Side-chain preferences of a minibinder against a Marinomonas 3'-5' exoribonuclease

An arginine in a loop of the 3'-5' exoribonuclease from Marinomonas offered a binder both a positive charge and a backbone available for hydrogen bonding. This loop, with neighbouring strands and helices, formed the site for a 91-residue minibinder. All structures and binding outcomes described here were predicted in silico, and none was measured.

Target sequence: MKVIVTDIETKDTLQTAVILSIGAVVVDTDTLTIGETFYCVMDENQPGRTVSESTMVWWEKQKKENPEAWSAAFPRYSMTFLKEGLNIFKEWIEETGIKRPQVFGNGPEFDNMILEHAFKTELGRSAPWDFGSNQSIRTAVLFGRELLGINPKYELSFEGCQHIAISDALHEARTLIEILKAFKGALKTEVAA

Starting binder sequence: MSELERAVRRALEENDPPANGAVVSVPLSPLVERYGLRETERALRKVVRENGVANAPAFTMRRPHRGRDYFVQFVEIDDKPYAQIIGLPRR

Structure prediction before any mutation:
């Protein structure tokens, strides 16, 4: 089946957080391949959305230690307001043709819940996936570690820049693929024995 | 097409980050010093839009003959202007 892996950057951890960027990647779980990608950076001026001091302290640290990630989240200009970015994201999901998509967050209590809240408040509608379709990269990683002794999240080389939403989403997608490969390989070995 | 727009196009075309979310930050200080900050930013937006991808977010552009897309935005790193280019898998 095809699933969606998403990652966001924000100014808070509450569901009301200012959303700075959305990264998303299609993963084909049958062919174990990366498909379509999405990346959008929104204007940080989002009336009614929240900012936490601890998150902004973390961003100030990134400004010094990881300036490419900071500059990606806080560009000099952003041409995309939150409402527009959410609508383009919805249209991208629809154009994938995935029926009732499974959507992986890292975890979904952060990425998916913040996005779901923003869809409701900004577009007056539900996110374009079912509430029961929220899935967790963290849970997949836990099972890979505990059942198969692998930890590809940390074992794979990171390609791109950490804390840029699309780079993180791509790494999470590759992580998911390696975990699925290992589960499929273990099932094949067990059956043959 | 203005001299500034040509310079911006060349800066983007000379840089080709891998299609895996890789980032290249291209210095724009010489253009900003010569033409101004707002004029350089406006030229970058125009060049990116002219090469835009249908049904993709703003600032997504397609490079002919490379089979990949880029996300491009105007950023500041240490108070200096850059075009940040992110290599994306082609749809």
């Amino acid at each position: 089946m095809k699933v969606i892996v998403t990652d966001i950057e924000t100014k808070d951890t509450l569901q009301t957080a200012v959303i700075l960027s959305i990264g998303a990647v299609v993963v084909d779980t049958d062919t174990l391949t990366i498909g379509e990608t999405f990346y959008c950076v929104m204007d940080e001026n989002q009336p009614g959305r929240t900012v936490s001091e601890s998150t902004m302290v973390w961003w100030e640290k990134q400004k010094k230690e990881n300036p490419e990630a900071w500059s990606a989240a806080f560009p000099r200009y952003s041409m995309t307001f939150l409402k527009e970015g959410l609508n383009i994201f919805k249209e991208w999901i629809e154009e994938t043709g995935i029926k009732r998509p499974q959507v992986f967050g890292n975890g979904p209590e952060f990425d998916n819940m913040i996005l779901e809240h923003a869809f409701k408040t900004e577009l007056g509608r539900s996110a374009p996936w079912d509430f029961g379709s929220n899935q967790s990269i963290r849970t997949a990683v836990l099972f890979g570690r505990e059942l198969l002794g692998i930890n590809p999240k940390y074992e794979l080389s990171f390609e791109g820049c950490q804390h840029i939403a699309i780079s993180d989403a791509l790494h999470e997608a590759r992580t998911l693929i390696e975990i699925l490969k290992a589960f499929k390989g273990a099932l094949k070995t067990e059956v043959a024995a | 097409m203005s001299e500034l727009e040509r310079a911006v196009r060349r800066a983007l075309e000379e840089n080709d980050p891998p299609a895996n979310g890789a980032v290249v930050s291209v210095p724009l200080s010489p253009l900003v010093e010569r033409y101004g900050l707002r004029e350089t930013e406006r030229a970058l937006r125009k060049v990116v839009r002219e090469n835009g991808v249908a049904n993709a977010p703003a600032f997504t552009m397609r490079r002919p003959h490379r089979g990949r897309d880029y996300f491009v935005q105007f950023v500041e790193i240490d108070d200096k202007p850059y075009a940040q280019i992110i290599g994306l898998p082609r749809r």

The binder's third strand ran alongside the target loop bearing R76, while its fourth strand reached target S71, A72 and Y39. Each round made one substitution in the running best, which was replaced only when the variant ranked better.

The first round made F71Y in the binder's third strand, and the design ranked better. Phenylalanine had rested against target Y39 and V41. Tyrosine preserved those contacts, added C40 and formed a hydrogen bond to the backbone of V41. Its hydroxyl probably satisfied a polar group on the target strand without sacrificing aromatic packing. Y71 was carried forward.

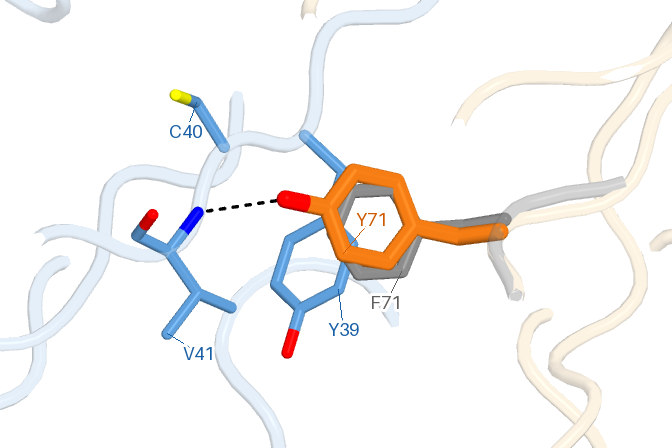
F71Y beside target Y39, C40 and V41, with the old side chain in gray, the new one in orange and target residues in blue. Dashes in these pictures mark polar contacts in a single prediction; some don't hold up in repeat predictions, and the text doesn't count them.

F59H, in a binder loop, was expected to help. Phenylalanine had only grazed target Y77, M79 and T80, whereas histidine settled against Y77, S78 and M79 and hydrogen-bonded to the M79 backbone. A smaller ring with polar nitrogens seemed to suit this target loop. Nearby, binder L37 and E41 gained contacts with target R76. H59 joined Y71 in the running best.

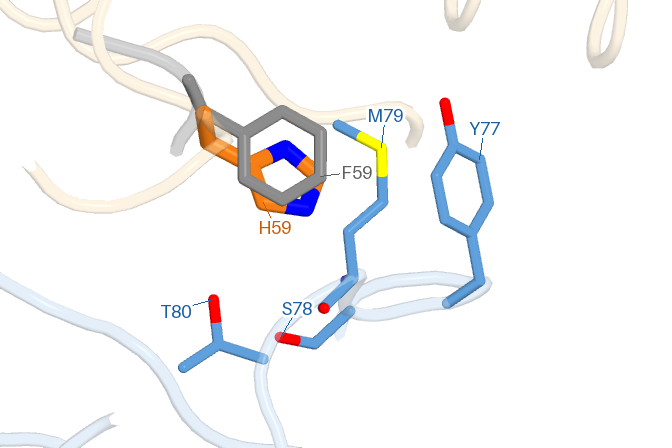
F59H with target Y77, S78, M79 and T80.

With L37Y in the binder's third helix, the ranking stayed about the same. Leucine's nonpolar contact with target R76 gave way to a hydrogen bond, while binder E41 lost its salt bridge to that arginine. The gain and losses may have offset each other.

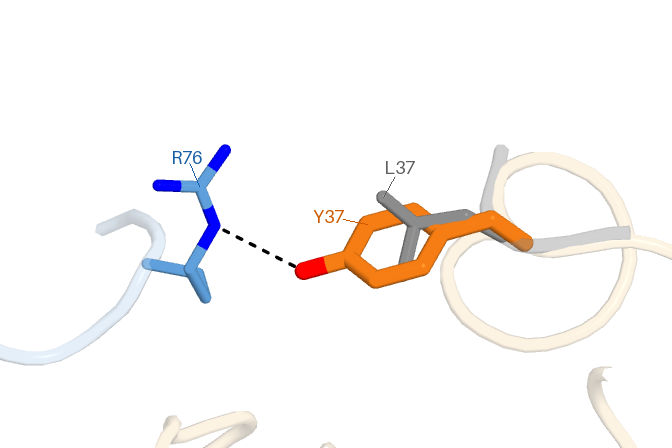
L37Y beside target R76.

L44V, in the same helix, made little difference to the ranking. Both leucine and the smaller valine merely brushed target Y77, so there was apparently little interfacial packing to lose.

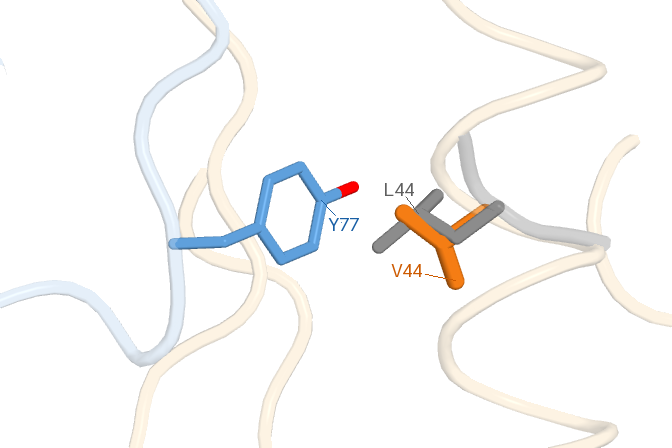
L44V near target Y77.

The next round placed S25N in the binder's first strand, and it ranked level with the running best. Serine by then made only marginal contact with target E68, and the longer amide of asparagine engaged it no more closely.

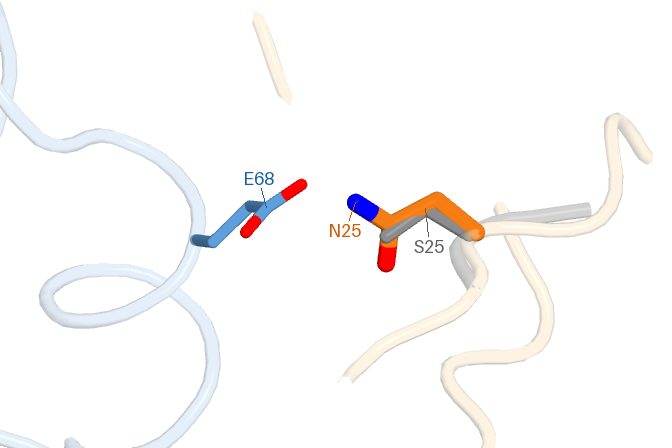
S25N next to target E68.

Q84M, in the binder's fourth strand, ranked worse. Glutamine had hydrogen-bonded to target S71 and the backbone of E68 while lying against A72. Methionine made nonpolar contacts with target E68, A72 and I164 but formed neither bond. Since the side chains are similar in length, the missing amide was the likely cause, and the new packing appeared insufficient to replace it.

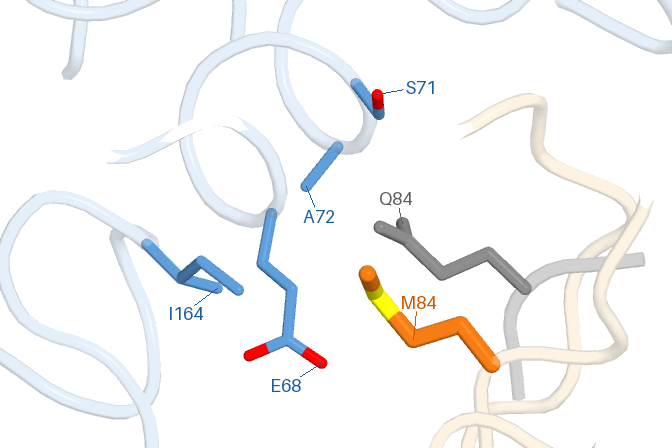
Q84M among target E68, S71, A72 and I164.

E41N, in the binder's third helix, was expected neither to help nor to hurt. The shorter, neutral asparagine stayed against target Y77 but gave up glutamate's salt bridge with target R76. That charge pair therefore seemed to contribute little, as is common when water competes for charged groups.

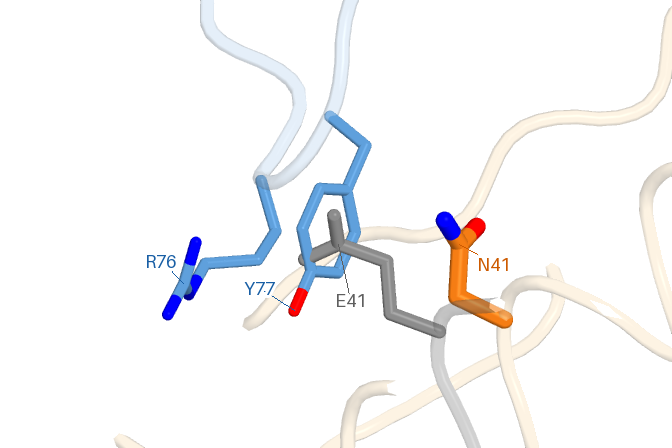
E41N with target R76 and Y77.

The binder loop substitution N55D left the ranking essentially unchanged. Asparagine had been at the fringe of target I88 and E95, and aspartate retained only faint contact with I88. Binder R91 also lost its salt bridge to target E95. Adding a negative charge near that glutamate carried no evident cost, perhaps because the position was peripheral.

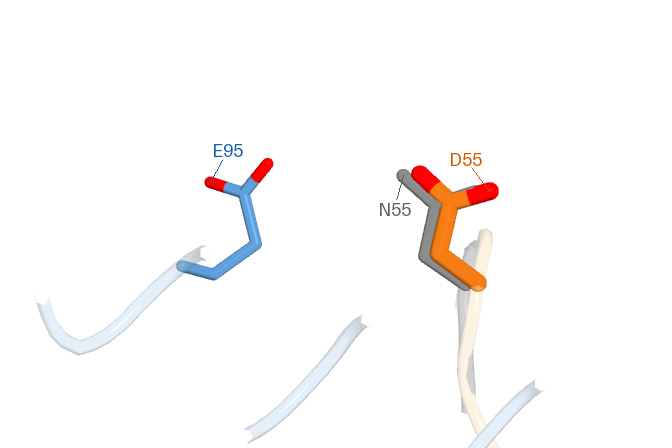
N55D near target E95.

When Q73I was made in the binder's third strand, the design ranked far worse. Glutamine had fitted against target V41 and P75 and hydrogen-bonded to the backbone of A72. Isoleucine made only glancing contact with target A72, P75 and M79. Shorter, branched and nonpolar, it probably could neither fill the same space nor satisfy the target backbone, so packing and hydrogen bonding were lost together.

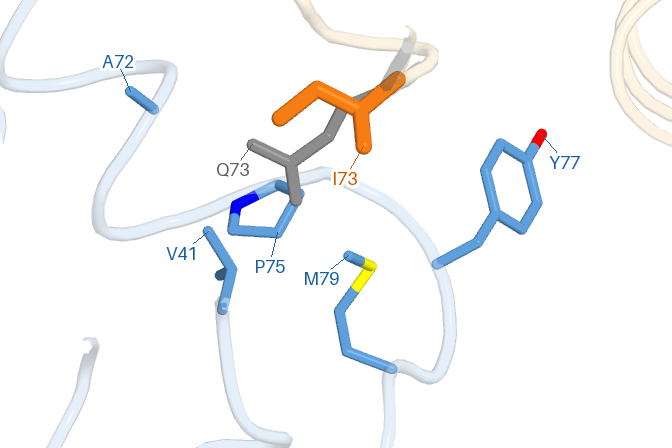
Q73I among target V41, A72, P75, Y77 and M79.

E76D, further along that strand, ranked about the same as the running best. Aspartate maintained both the close contact and the salt bridge with target R76, suggesting that the flexible arginine could accommodate a shorter acidic partner.

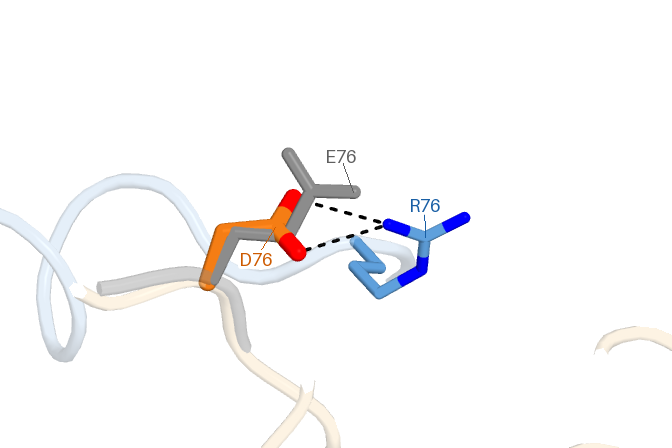
E76D beside target R76.

Near the binder's C terminus, R90T had no clear effect on the ranking. The arginine's backbone had hydrogen-bonded with target T37, whereas threonine had no persistent target contact. Neighbouring binder R91 also let go of target W92 and E95. Tolerance of these losses implied that the end of the tail added little to predicted binding.

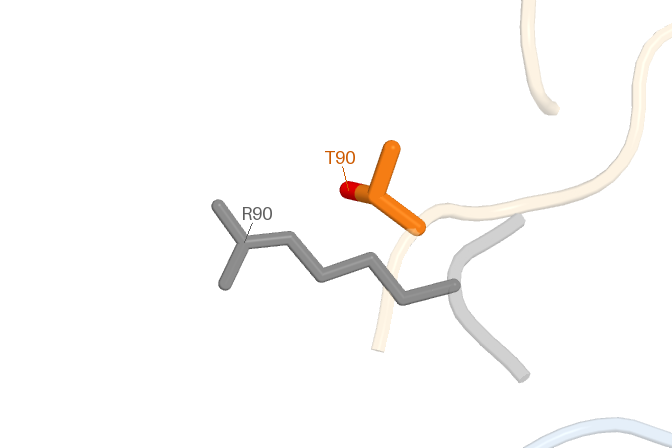
R90T in the binder, with no target residue close enough to be drawn.

E76Q returned to the binder's third strand and proved neutral in the ranking. Glutamine still lay against target R76, with a hydrogen bond replacing the salt bridge. Taken with E76D, this suggested that a polar partner for the arginine sufficed, with or without a charge.

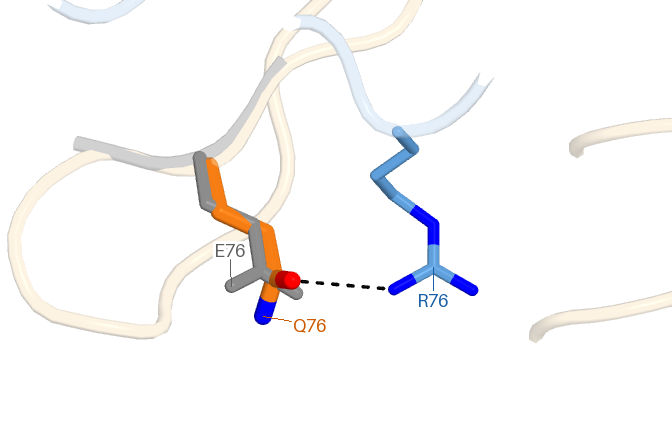
E76Q next to target R76.

N20D, in the loop before the binder's first strand, was expected to hurt. Asparagine had lightly touched target E159, G160 and L170, while aspartate made a backbone hydrogen bond to target R174. Repulsion from E159 may have outweighed that bond, although binder R49 and A58 also lost contact with target M79, leaving the cause uncertain.

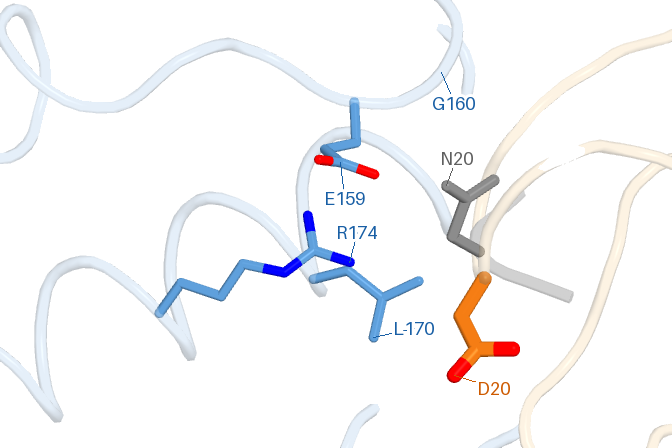
N20D with target E159, G160, L170 and R174.

The ranking held steady with L37V in the binder's third helix. Valine scarcely reached target R76, against which leucine had rested. Because both a larger and a smaller side chain had been tolerated here, a precise fit to the arginine seemed unnecessary.

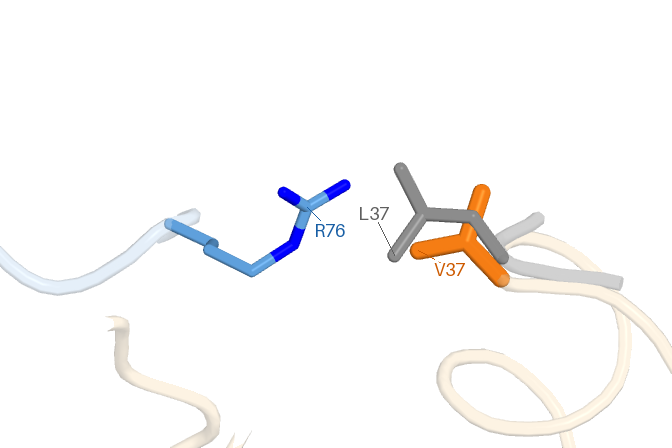
L37V near target R76.

Y71F restored the binder's original third-strand residue and ranked far worse. The ring still met target Y39 and V41, but the contact with C40 and the hydrogen bond to the V41 backbone disappeared, as did some contacts elsewhere with target R76 and M79. The two side chains differ only by a hydroxyl, so the reversal strengthened the inference that this group helped anchor the binder.

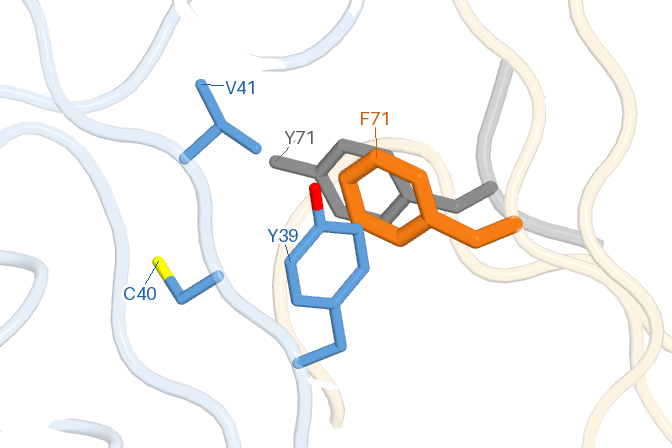
Y71F beside target Y39, C40 and V41.

R91Q, at the binder's C terminus, ranked on a par with the running best. Arginine had leaned on target W92 and formed a salt bridge with E95, whereas glutamine hydrogen-bonded to target T37. The tail appeared able to exchange partners at little cost.

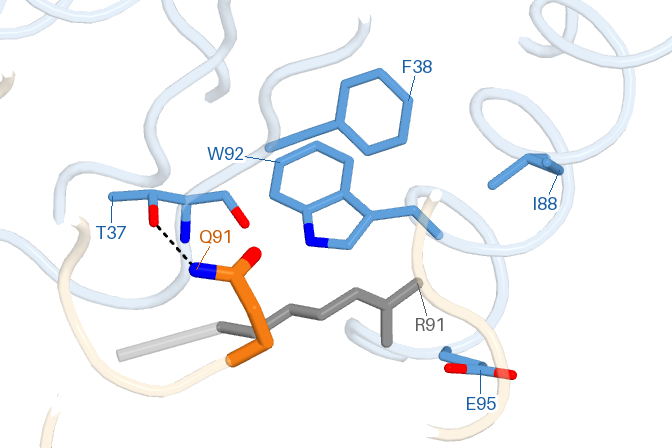
R91Q with target T37, F38, I88, W92 and E95.

In the binder's first strand, A22L produced a design that ranked worse. Alanine had skimmed target G160, and leucine remained in only slight contact with E159 and G160. Distant contacts made by binder H59, R90 and R91 were lost, but those had also disappeared in neutral rounds. The contacts did not explain this result.

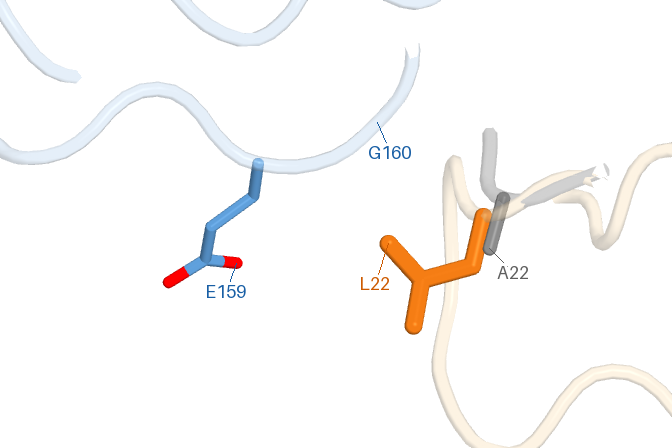
A22L near target E159 and G160.

F74I, in the binder's third strand, was expected to hurt. Like phenylalanine, isoleucine made a main-chain hydrogen bond with target R76 and lay against R76 and Y77, so its contacts gave no clear explanation. A flat aromatic ring may have complemented the arginine and tyrosine better than a branched aliphatic group.

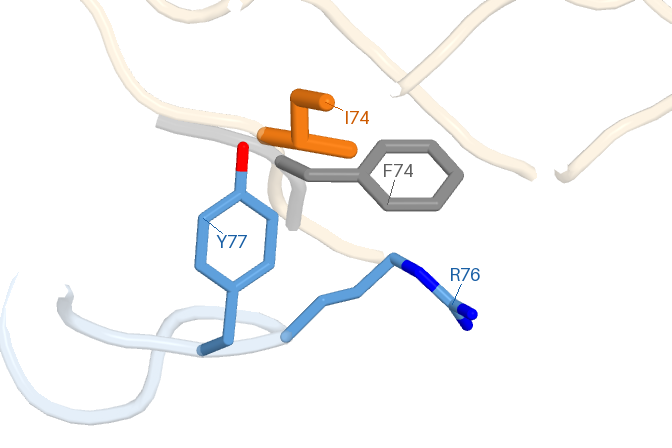
F74I beside target R76 and Y77.

The best design overall carried F71Y and F59H. It ranked far better than the starting design, and its interface was predicted with confidence.

Final binder sequence: MSELERAVRRALEENDPPANGAVVSVPLSPLVERYGLRETERALRKVVRENGVANAPAHTMRRPHRGRDYYVQFVEIDDKPYAQIIGLPRR

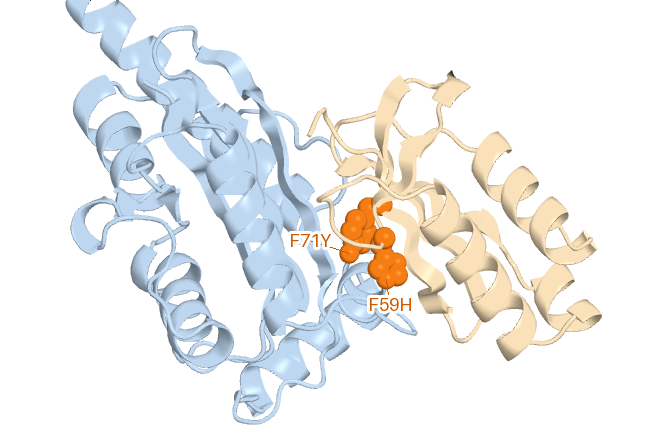
The whole final complex, with the target in pale blue, the binder in pale orange and the side chains changed by F59H and F71Y as orange spheres.

Against this target, the predictions favored side chains that combined close packing with a hydrogen bond to the target backbone. Binder Y71 did this at target V41, binder H59 at target M79, binder Q73 at target A72 and binder Q84 around target E68. At each position the nonpolar alternative ranked lower, most sharply at 71 and 73. The preferred binder thus had a hydroxyl-bearing ring at 71, a small polar ring at 59 and long amides at 73 and 84, together with an aromatic residue at 74 beside target R76 and Y77.

The predictions also disfavored aspartate at binder position 20 and leucine at 22, both near target E159 and G160. They were largely indifferent to the substitutions tried at binder positions 25, 37, 41, 44, 55, 76, 90 and 91, even when a salt bridge was removed. What they favored most consistently was keeping polar groups on well-packed side chains within reach of the target's backbone.